The starting design is a 63-residue minibinder that lays two helices against a largely helical surface of its target, a Fic family protein from Enterobacteriaceae. The structures and binding effects described here may be plausible, but all are computed predictions, not measurements.

Target sequence, possibly one domain of the protein: LEGKRVREPAKDIQEVRNAIRAYELMPGWHAANISDLLTAHKTLMTGLVDRPGALRGGNVGIYRGTQVIHMAPPAAQVPRLIADLLSWLEHTELHPLIASSVFHYEFEFIHPFADGNGRMGRLWQTLILSPWRQELAWLPVETLI

Starting binder: DISKSLRKIKKIFIKIAQKYEEAYESLMKNDDDDDDDDDDAISVLISLIILVLIFNALIDEIF

A model of the two together, with the target as the first chain:
């Protein structure tokens, strides 16, 4: 027998298992809690990246083709920027539809992890929406991308 | 400046979305049985949801 199976399906399976686990744990997370944010990234990215649950230590750019769309803030500023965002979320009086969207925008702007920021942003948007408007939790914004 | 444009888009979204949310809350607090008020409230909520969907699609295009 020659040829081994391509290892890509194992990572695809791991990605799905991680997402299922994250959604199972989500009811126990508080959206403005940094420890929960890091735990959620660890849950989503375990087995897929080198440092699951850790804020990035390096600088990153966001590209479309070869063109830089956005240079994310310096890695040294990420802990402060995330703390400020979570404090804003905790104290905001914006409607959940608006607050979750602003959070999602700011989160992706900061780009706080080396990988998995898209999945994290969509997960957190879902978390922010769920406890405040149950009818709107039936319309998951992350699936409309 | 791309950074200024990105921040301006967020500020515009917040301003418009809050106007829709305030209109919705005002129509819902008018607790009469007028069908026109109910239809207006639903229309405003749908408009807010559409605006949110557009903004989230923009997030995916940018980031």
């Amino acid at each position: 027998l020659e040829g081994k199976r391509v290892r890509e399906p194992a990572k695809d399976i791991q990605e799905v298992r991680n997402a299922i686990r994250a959604y199972e744990l989500m009811p126990g997370w508080h959206a403005a809690n940094i420890s929960d944010l890091l735990t959620a990234h660890k849950t989503l990215m375990t087995g897929l990246v080198d440092r699951p649950g850790a804020l990035r230590g390096g600088n990153v750019g966001i590209y479309r083709g070869t063109q830089v769309i956005h240079m994310a803030p310096p890695a040294a500023q990420v802990p402060r920027l995330i703390a400020d965002l979570l404090s804003w979320l905790e104290h905001t009086e914006l409607h959940p539809l608006i607050a979750s969207s602003v959070f999602h925008y700011e989160f992706e702007f900061i780009h706080p992890f080396a990988d998995g920021n898209g999945r994290m942003g969509r997960l957190w948007q879902t978390l922010i929406l769920s406890p405040w408007r149950q009818e709107l939790a039936w319309l998951p914004v992350e699936t409309l991308i | 400046d791309i950074s200024k444009s990105l921040r301006k888009i967020k500020k515009i979204f917040i301003k418009i979305a809050q106007k829709y949310e305030e209109a919705y809350e005002s129509l819902m607090k008018n607790d009469d049985d007028d069908d026109d008020d109910d239809d207006d409230a639903i229309s405003v909520l749908i408009s807010l949801i559409i605006l949110v969907l557009i903004f989230n699609a923009l997030i995916d295009e940018i980031f």

The binder's first helix runs along target L94, I98, V102 and F109, with its R7 and K10 forming salt bridges to target E106. The second rests on target L97 and Y105, while its N56 hydrogen-bonds to target S101, H104 and Q125. The binder's last residue, F63, nestles among target I62, H70, Y105, E108 and F109. Each trial mutates the baseline, meaning the best binder so far.

## Trial 1

Problem: What does I59→V do in the second helix?

Solution: It is expected to enhance affinity, and it joins the baseline. Valine is one carbon smaller but still meets target H104, Y105 and E108. Binder D60 gains a hydrogen bond to target H104, although L6 and K10 in the first helix give up some contacts. The smaller side chain may let the second helix settle more comfortably.

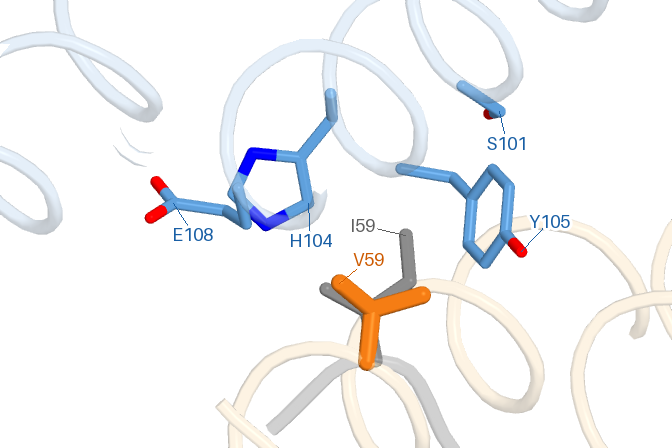
I59→V beside target S101, H104, Y105 and E108, with the old side chain gray, the new one orange and target residues blue. Here and below, any dashes link polar atoms that lie close in one sampled model; the discussion ignores those that don't recur across predictions.

## Trial 2

Problem: How does the design fare with E21→Y, an aromatic ring in place of an acid?

Solution: Predicted binding is about the same, so the baseline stands. Either side chain lies against target H95, and binder Q18 loses its contact with target L94. The ring finds no new partner.

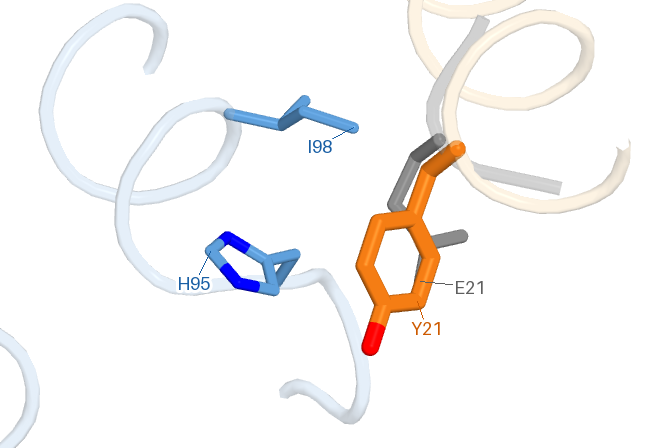
E21→Y near target H95 and I98.

## Trial 3

Problem: What follows from F63→M at the binder's tip?

Solution: The modelled interface deteriorates, and F63 stays. Methionine still reaches target Y105, E108 and F109 but lets go of target I62 and H70. Binder V59 also loses target E108, while binder I62 picks up target I69. A slender, flexible chain probably fills this pocket less fully.

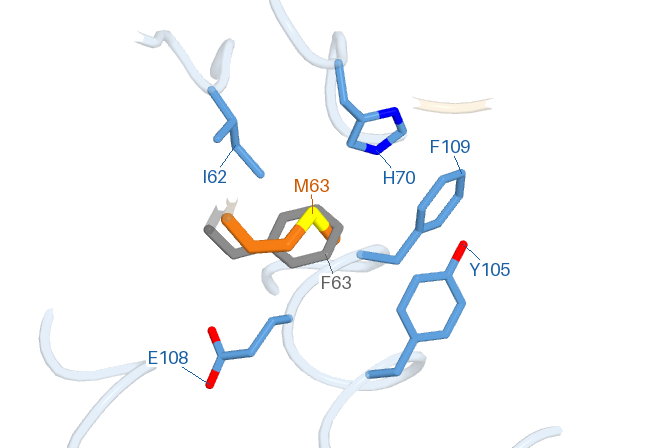
F63→M among target I62, H70, Y105, E108 and F109.

## Trial 4

Problem: What happens when V59→A is paired with F63→H?

Solution: Predicted binding is far weaker, and neither mutation is kept. The binder has no reliable placement, so its new contacts are unknown. Both original residues lean on target Y105 and E108. Shrinking one while making the other more polar may undermine that shared patch, though their effects cannot be separated.

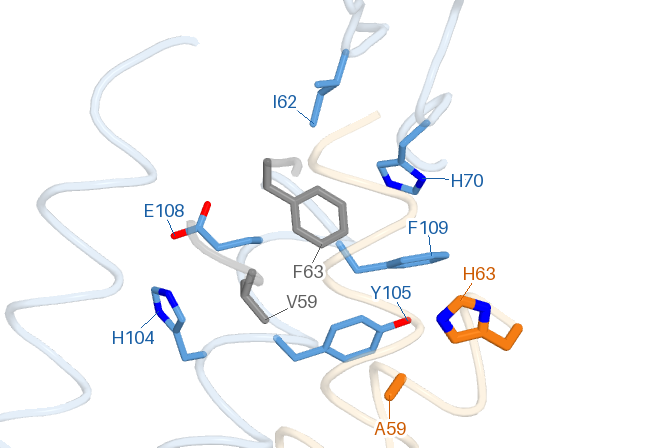
F63→H and V59→A, overlaid on the baseline's pose, with target I62, H70, H104, Y105, E108 and F109.

## Trial 5

Problem: S3→A and A17→G trim the first helix. What is the effect?

Solution: The variant is roughly level by the score, leaving the baseline unchanged. Binder position 3 only grazes the target before and after. Glycine loosens the contact with target I98, but binder F13 now meets that residue, perhaps compensating.

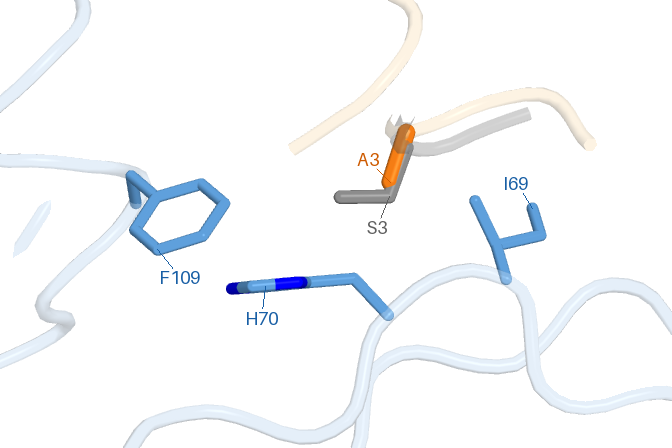
S3→A near target I69, H70 and F109.

## Trial 6

Problem: How does the interface respond to V52→A in the second helix?

Solution: Little change in affinity is expected, and V52 remains. Valine rests on target L97, whereas alanine only brushes target L97 and S101. Binder F13 again gains target I98, which may offset the lost packing.

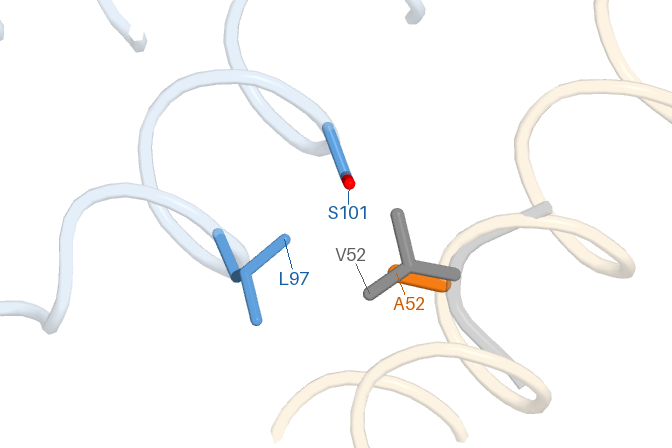
V52→A beside target L97 and S101.

## Trial 7

Problem: What do E61→P and F63→V do together?

Solution: The modelled interface deteriorates sharply, and the pair is dropped. No trustworthy bound arrangement emerges. In the baseline, the backbone of binder E61 hydrogen-bonds to target R64. Proline could distort that helix end, and valine may be too short for the terminal pocket. Either or both could be responsible.

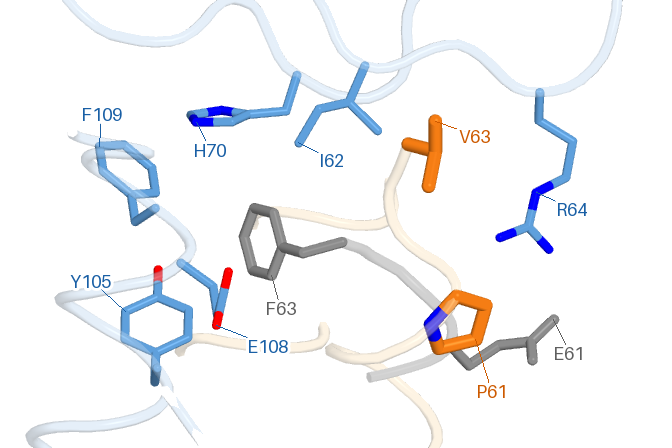
F63→V and E61→P, overlaid on the baseline's pose, with target I62, R64, H70, Y105, E108 and F109.

## Trial 8

Problem: What comes of I2→V at the start of the binder?

Solution: Predicted binding hardly moves, so I2 is retained. The shorter valine only skims target I69, on which isoleucine rests. Meanwhile binder L45 and L53 gain contacts with target L136 and L144, respectively. Close packing at position 2 appears dispensable.

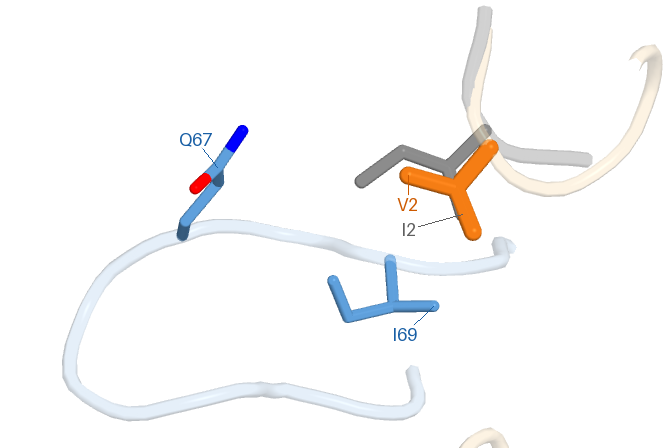
I2→V near target Q67 and I69.

## Trial 9

Problem: K10→A removes a charge and I49→E adds one. How does the pair compare with the baseline?

Solution: It is far inferior by the score and is discarded. Alanine still touches target Y105 but cannot reach target E106, lysine's salt-bridge partner. Glutamate sits at the fringe of the hydrophobic target residues L97, W132 and V141. The lost polar link and the charge in oily surroundings are both plausible causes.

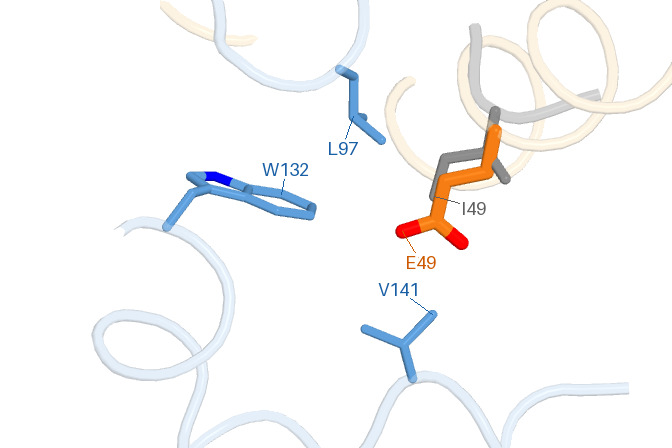
I49→E near target L97, W132 and V141.

## Trial 10

Problem: What results from F13→L, which swaps one hydrophobic residue for another?

Solution: It is expected to reduce affinity greatly, so F13 stays. Phenylalanine lies against target S101 in the baseline, whereas the leucine variant cannot be placed with confidence. That contact alone hardly explains so large an effect. The ring may also brace the binder's own helices.

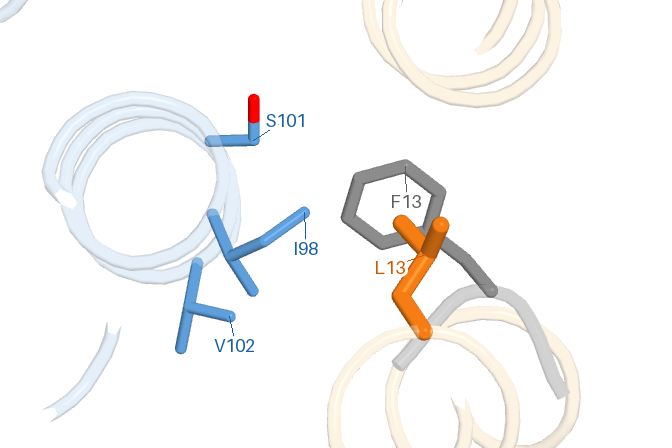
F13→L beside target I98, S101 and V102.

## Trial 11

Problem: What is the effect of reversing a charge with E61→K while shortening its neighbour with I62→A?

Solution: The modelled interface is about as good as before, and the baseline holds. The hydrogen bond to target R64 survives, since it uses the backbone at binder position 61. Binder residue 62 makes only glancing contact in either form. Neither side chain seems to contribute much.

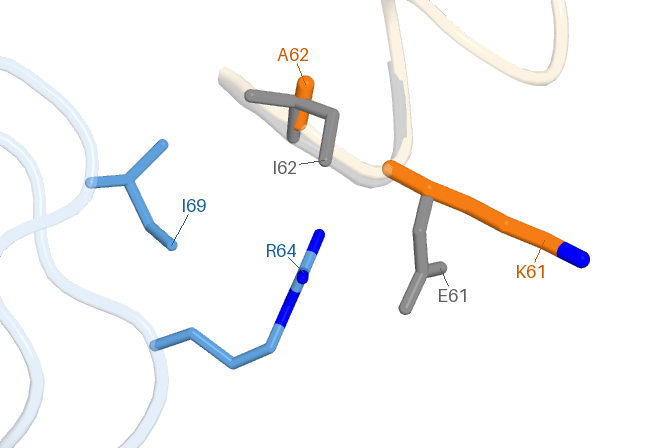
I62→A and E61→K near target R64 and I69.

## Trial 12

Problem: F55→Y adds a hydroxyl to a ring in the second helix. What happens?

Solution: Predicted binding is much weaker, and the mutation is rejected. The ring still meets target S101 and Y105, though binder V59 loses target E108. These contacts do not account for the size of the drop. One possibility is that the hydroxyl is buried without a hydrogen-bond partner.

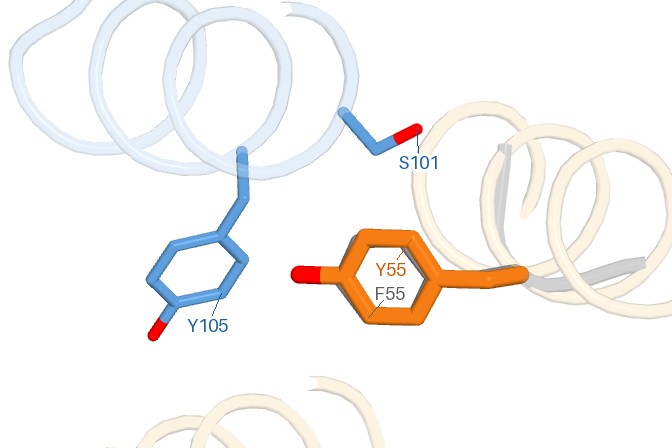
F55→Y beside target S101 and Y105.

## Trial 13

Problem: How does the combination of Q18→I and F63→L fare?

Solution: It is superior by the score, and both mutations enter the baseline. Isoleucine keeps the contact with target L94 and offers it a more hydrophobic partner. Leucine, unlike methionine, preserves the whole pocket of target I62, H70, Y105, E108 and F109. With the partners unchanged, the gain may reflect a better fit at either site.

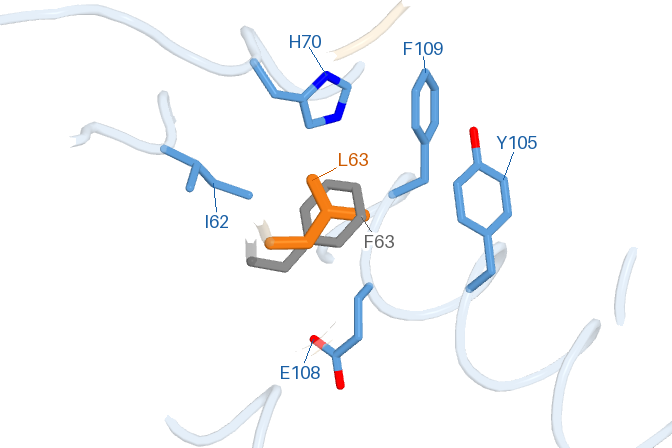
F63→L among target I62, H70, Y105, E108 and F109.

## Trial 14

Problem: What follows when K10→Y accompanies I62→V?

Solution: The modelled interface improves, and both are carried forward. Tyrosine trades the salt bridge to target E106 for a hydrogen bond and spreads across target V102, Y105 and E106. Binder V62 remains peripheral. Elsewhere, binder R7 hydrogen-bonds to target Y105 and binder I49 settles on target L97, while binder I46 and F55 lose target L144 and S101, respectively. Tyrosine looks the likelier contributor, but it is not tested alone.

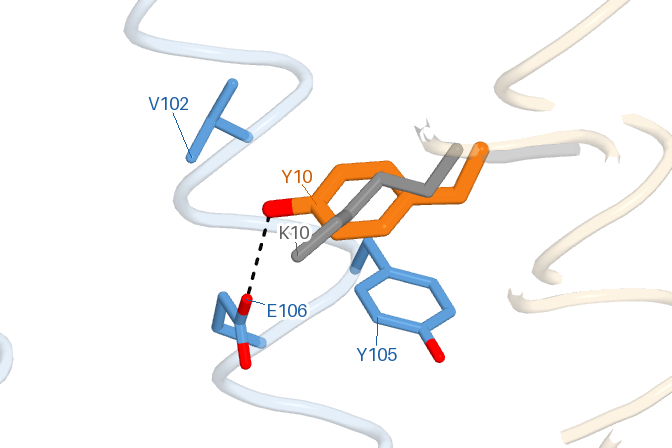
K10→Y beside target V102, Y105 and E106.

## Trial 15

Problem: What do I2→P and I46→T, one in each helix, do to the design?

Solution: Expected affinity is essentially unchanged, and neither is adopted. Proline keeps the contact with target I69 and is generally tolerated in a helix's first turn. Binder position 46 has no consistent target partner in either form. Binder F55 regains target S101 without evident benefit.

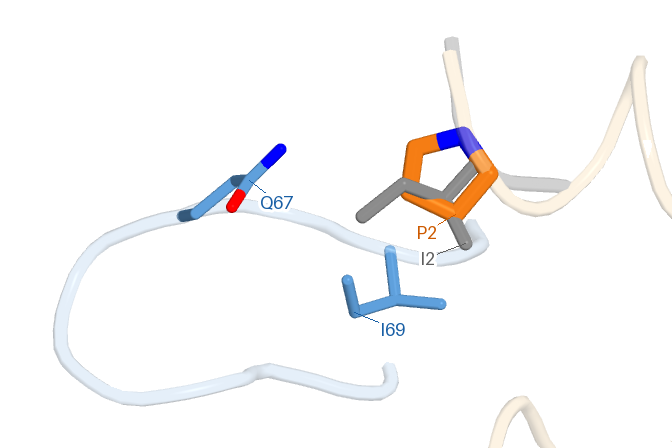
I2→P near target Q67 and I69.

## Trial 16

Problem: L53→M and L63→I both preserve hydrophobic character. What is the outcome?

Solution: Predicted binding weakens greatly, so both leucines stay. In the baseline, L53 touches target L144 and L63 fills the terminal pocket, but the variant yields no dependable pose for comparison. Isoleucine, like valine, branches next to the backbone and may suit that pocket poorly. The methionine could also be at fault.

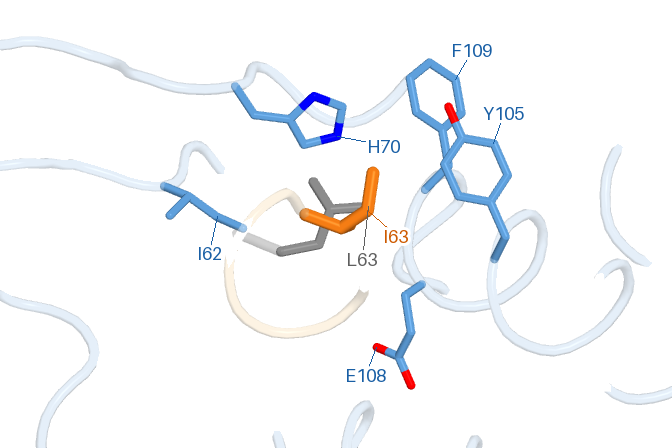
L63→I among target I62, H70, Y105, E108 and F109.

## The overall best

The design from trial 14 is far superior to the start by the score, and its interface is predicted with confidence. It carries K10→Y, Q18→I, I59→V, I62→V and F63→L.

Final binder: DISKSLRKIYKIFIKIAIKYEEAYESLMKNDDDDDDDDDDAISVLISLIILVLIFNALVDEVL

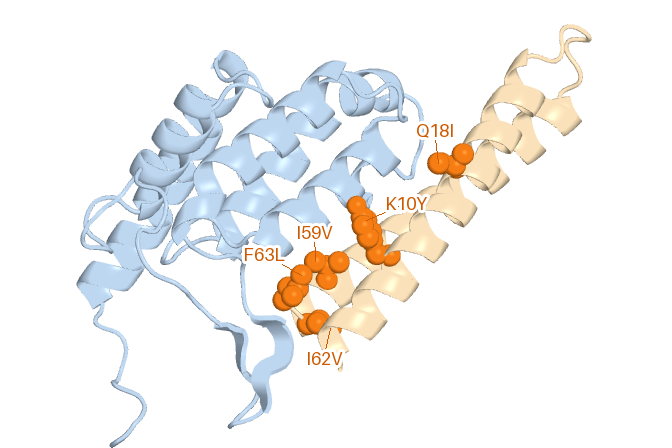
The final complex, with the target pale blue, the binder pale orange and side chains that differ from the start as orange spheres.

## What this target wants

The predictions favor closely fitted hydrophobic side chains around target S101, Y105 and F109. On the binder, that means phenylalanine at 13 and 55, valine at 59, and leucine or phenylalanine at 63 to span the pocket out to target I62 and H70. They also appear to favor a side chain at 10 that reaches target E106 with a polar group, notably tyrosine, and hydrophobic residues at 18 and 49, although that evidence comes from paired mutations. Binder R7, N56, D60 and the backbone at 61 supply modelled hydrogen bonds, but the first three are never varied. Binder positions 2, 3, 17, 21, 46, 52 and 62 tolerate the substitutions tried.

The predictions argue against leucine at 13, tyrosine at 55 and methionine at 63. With less certainty, because each comes with a second mutation, they also disfavor histidine, valine or isoleucine at 63, alanine at 10 or 59, glutamate at 49, methionine at 53 and proline at 61.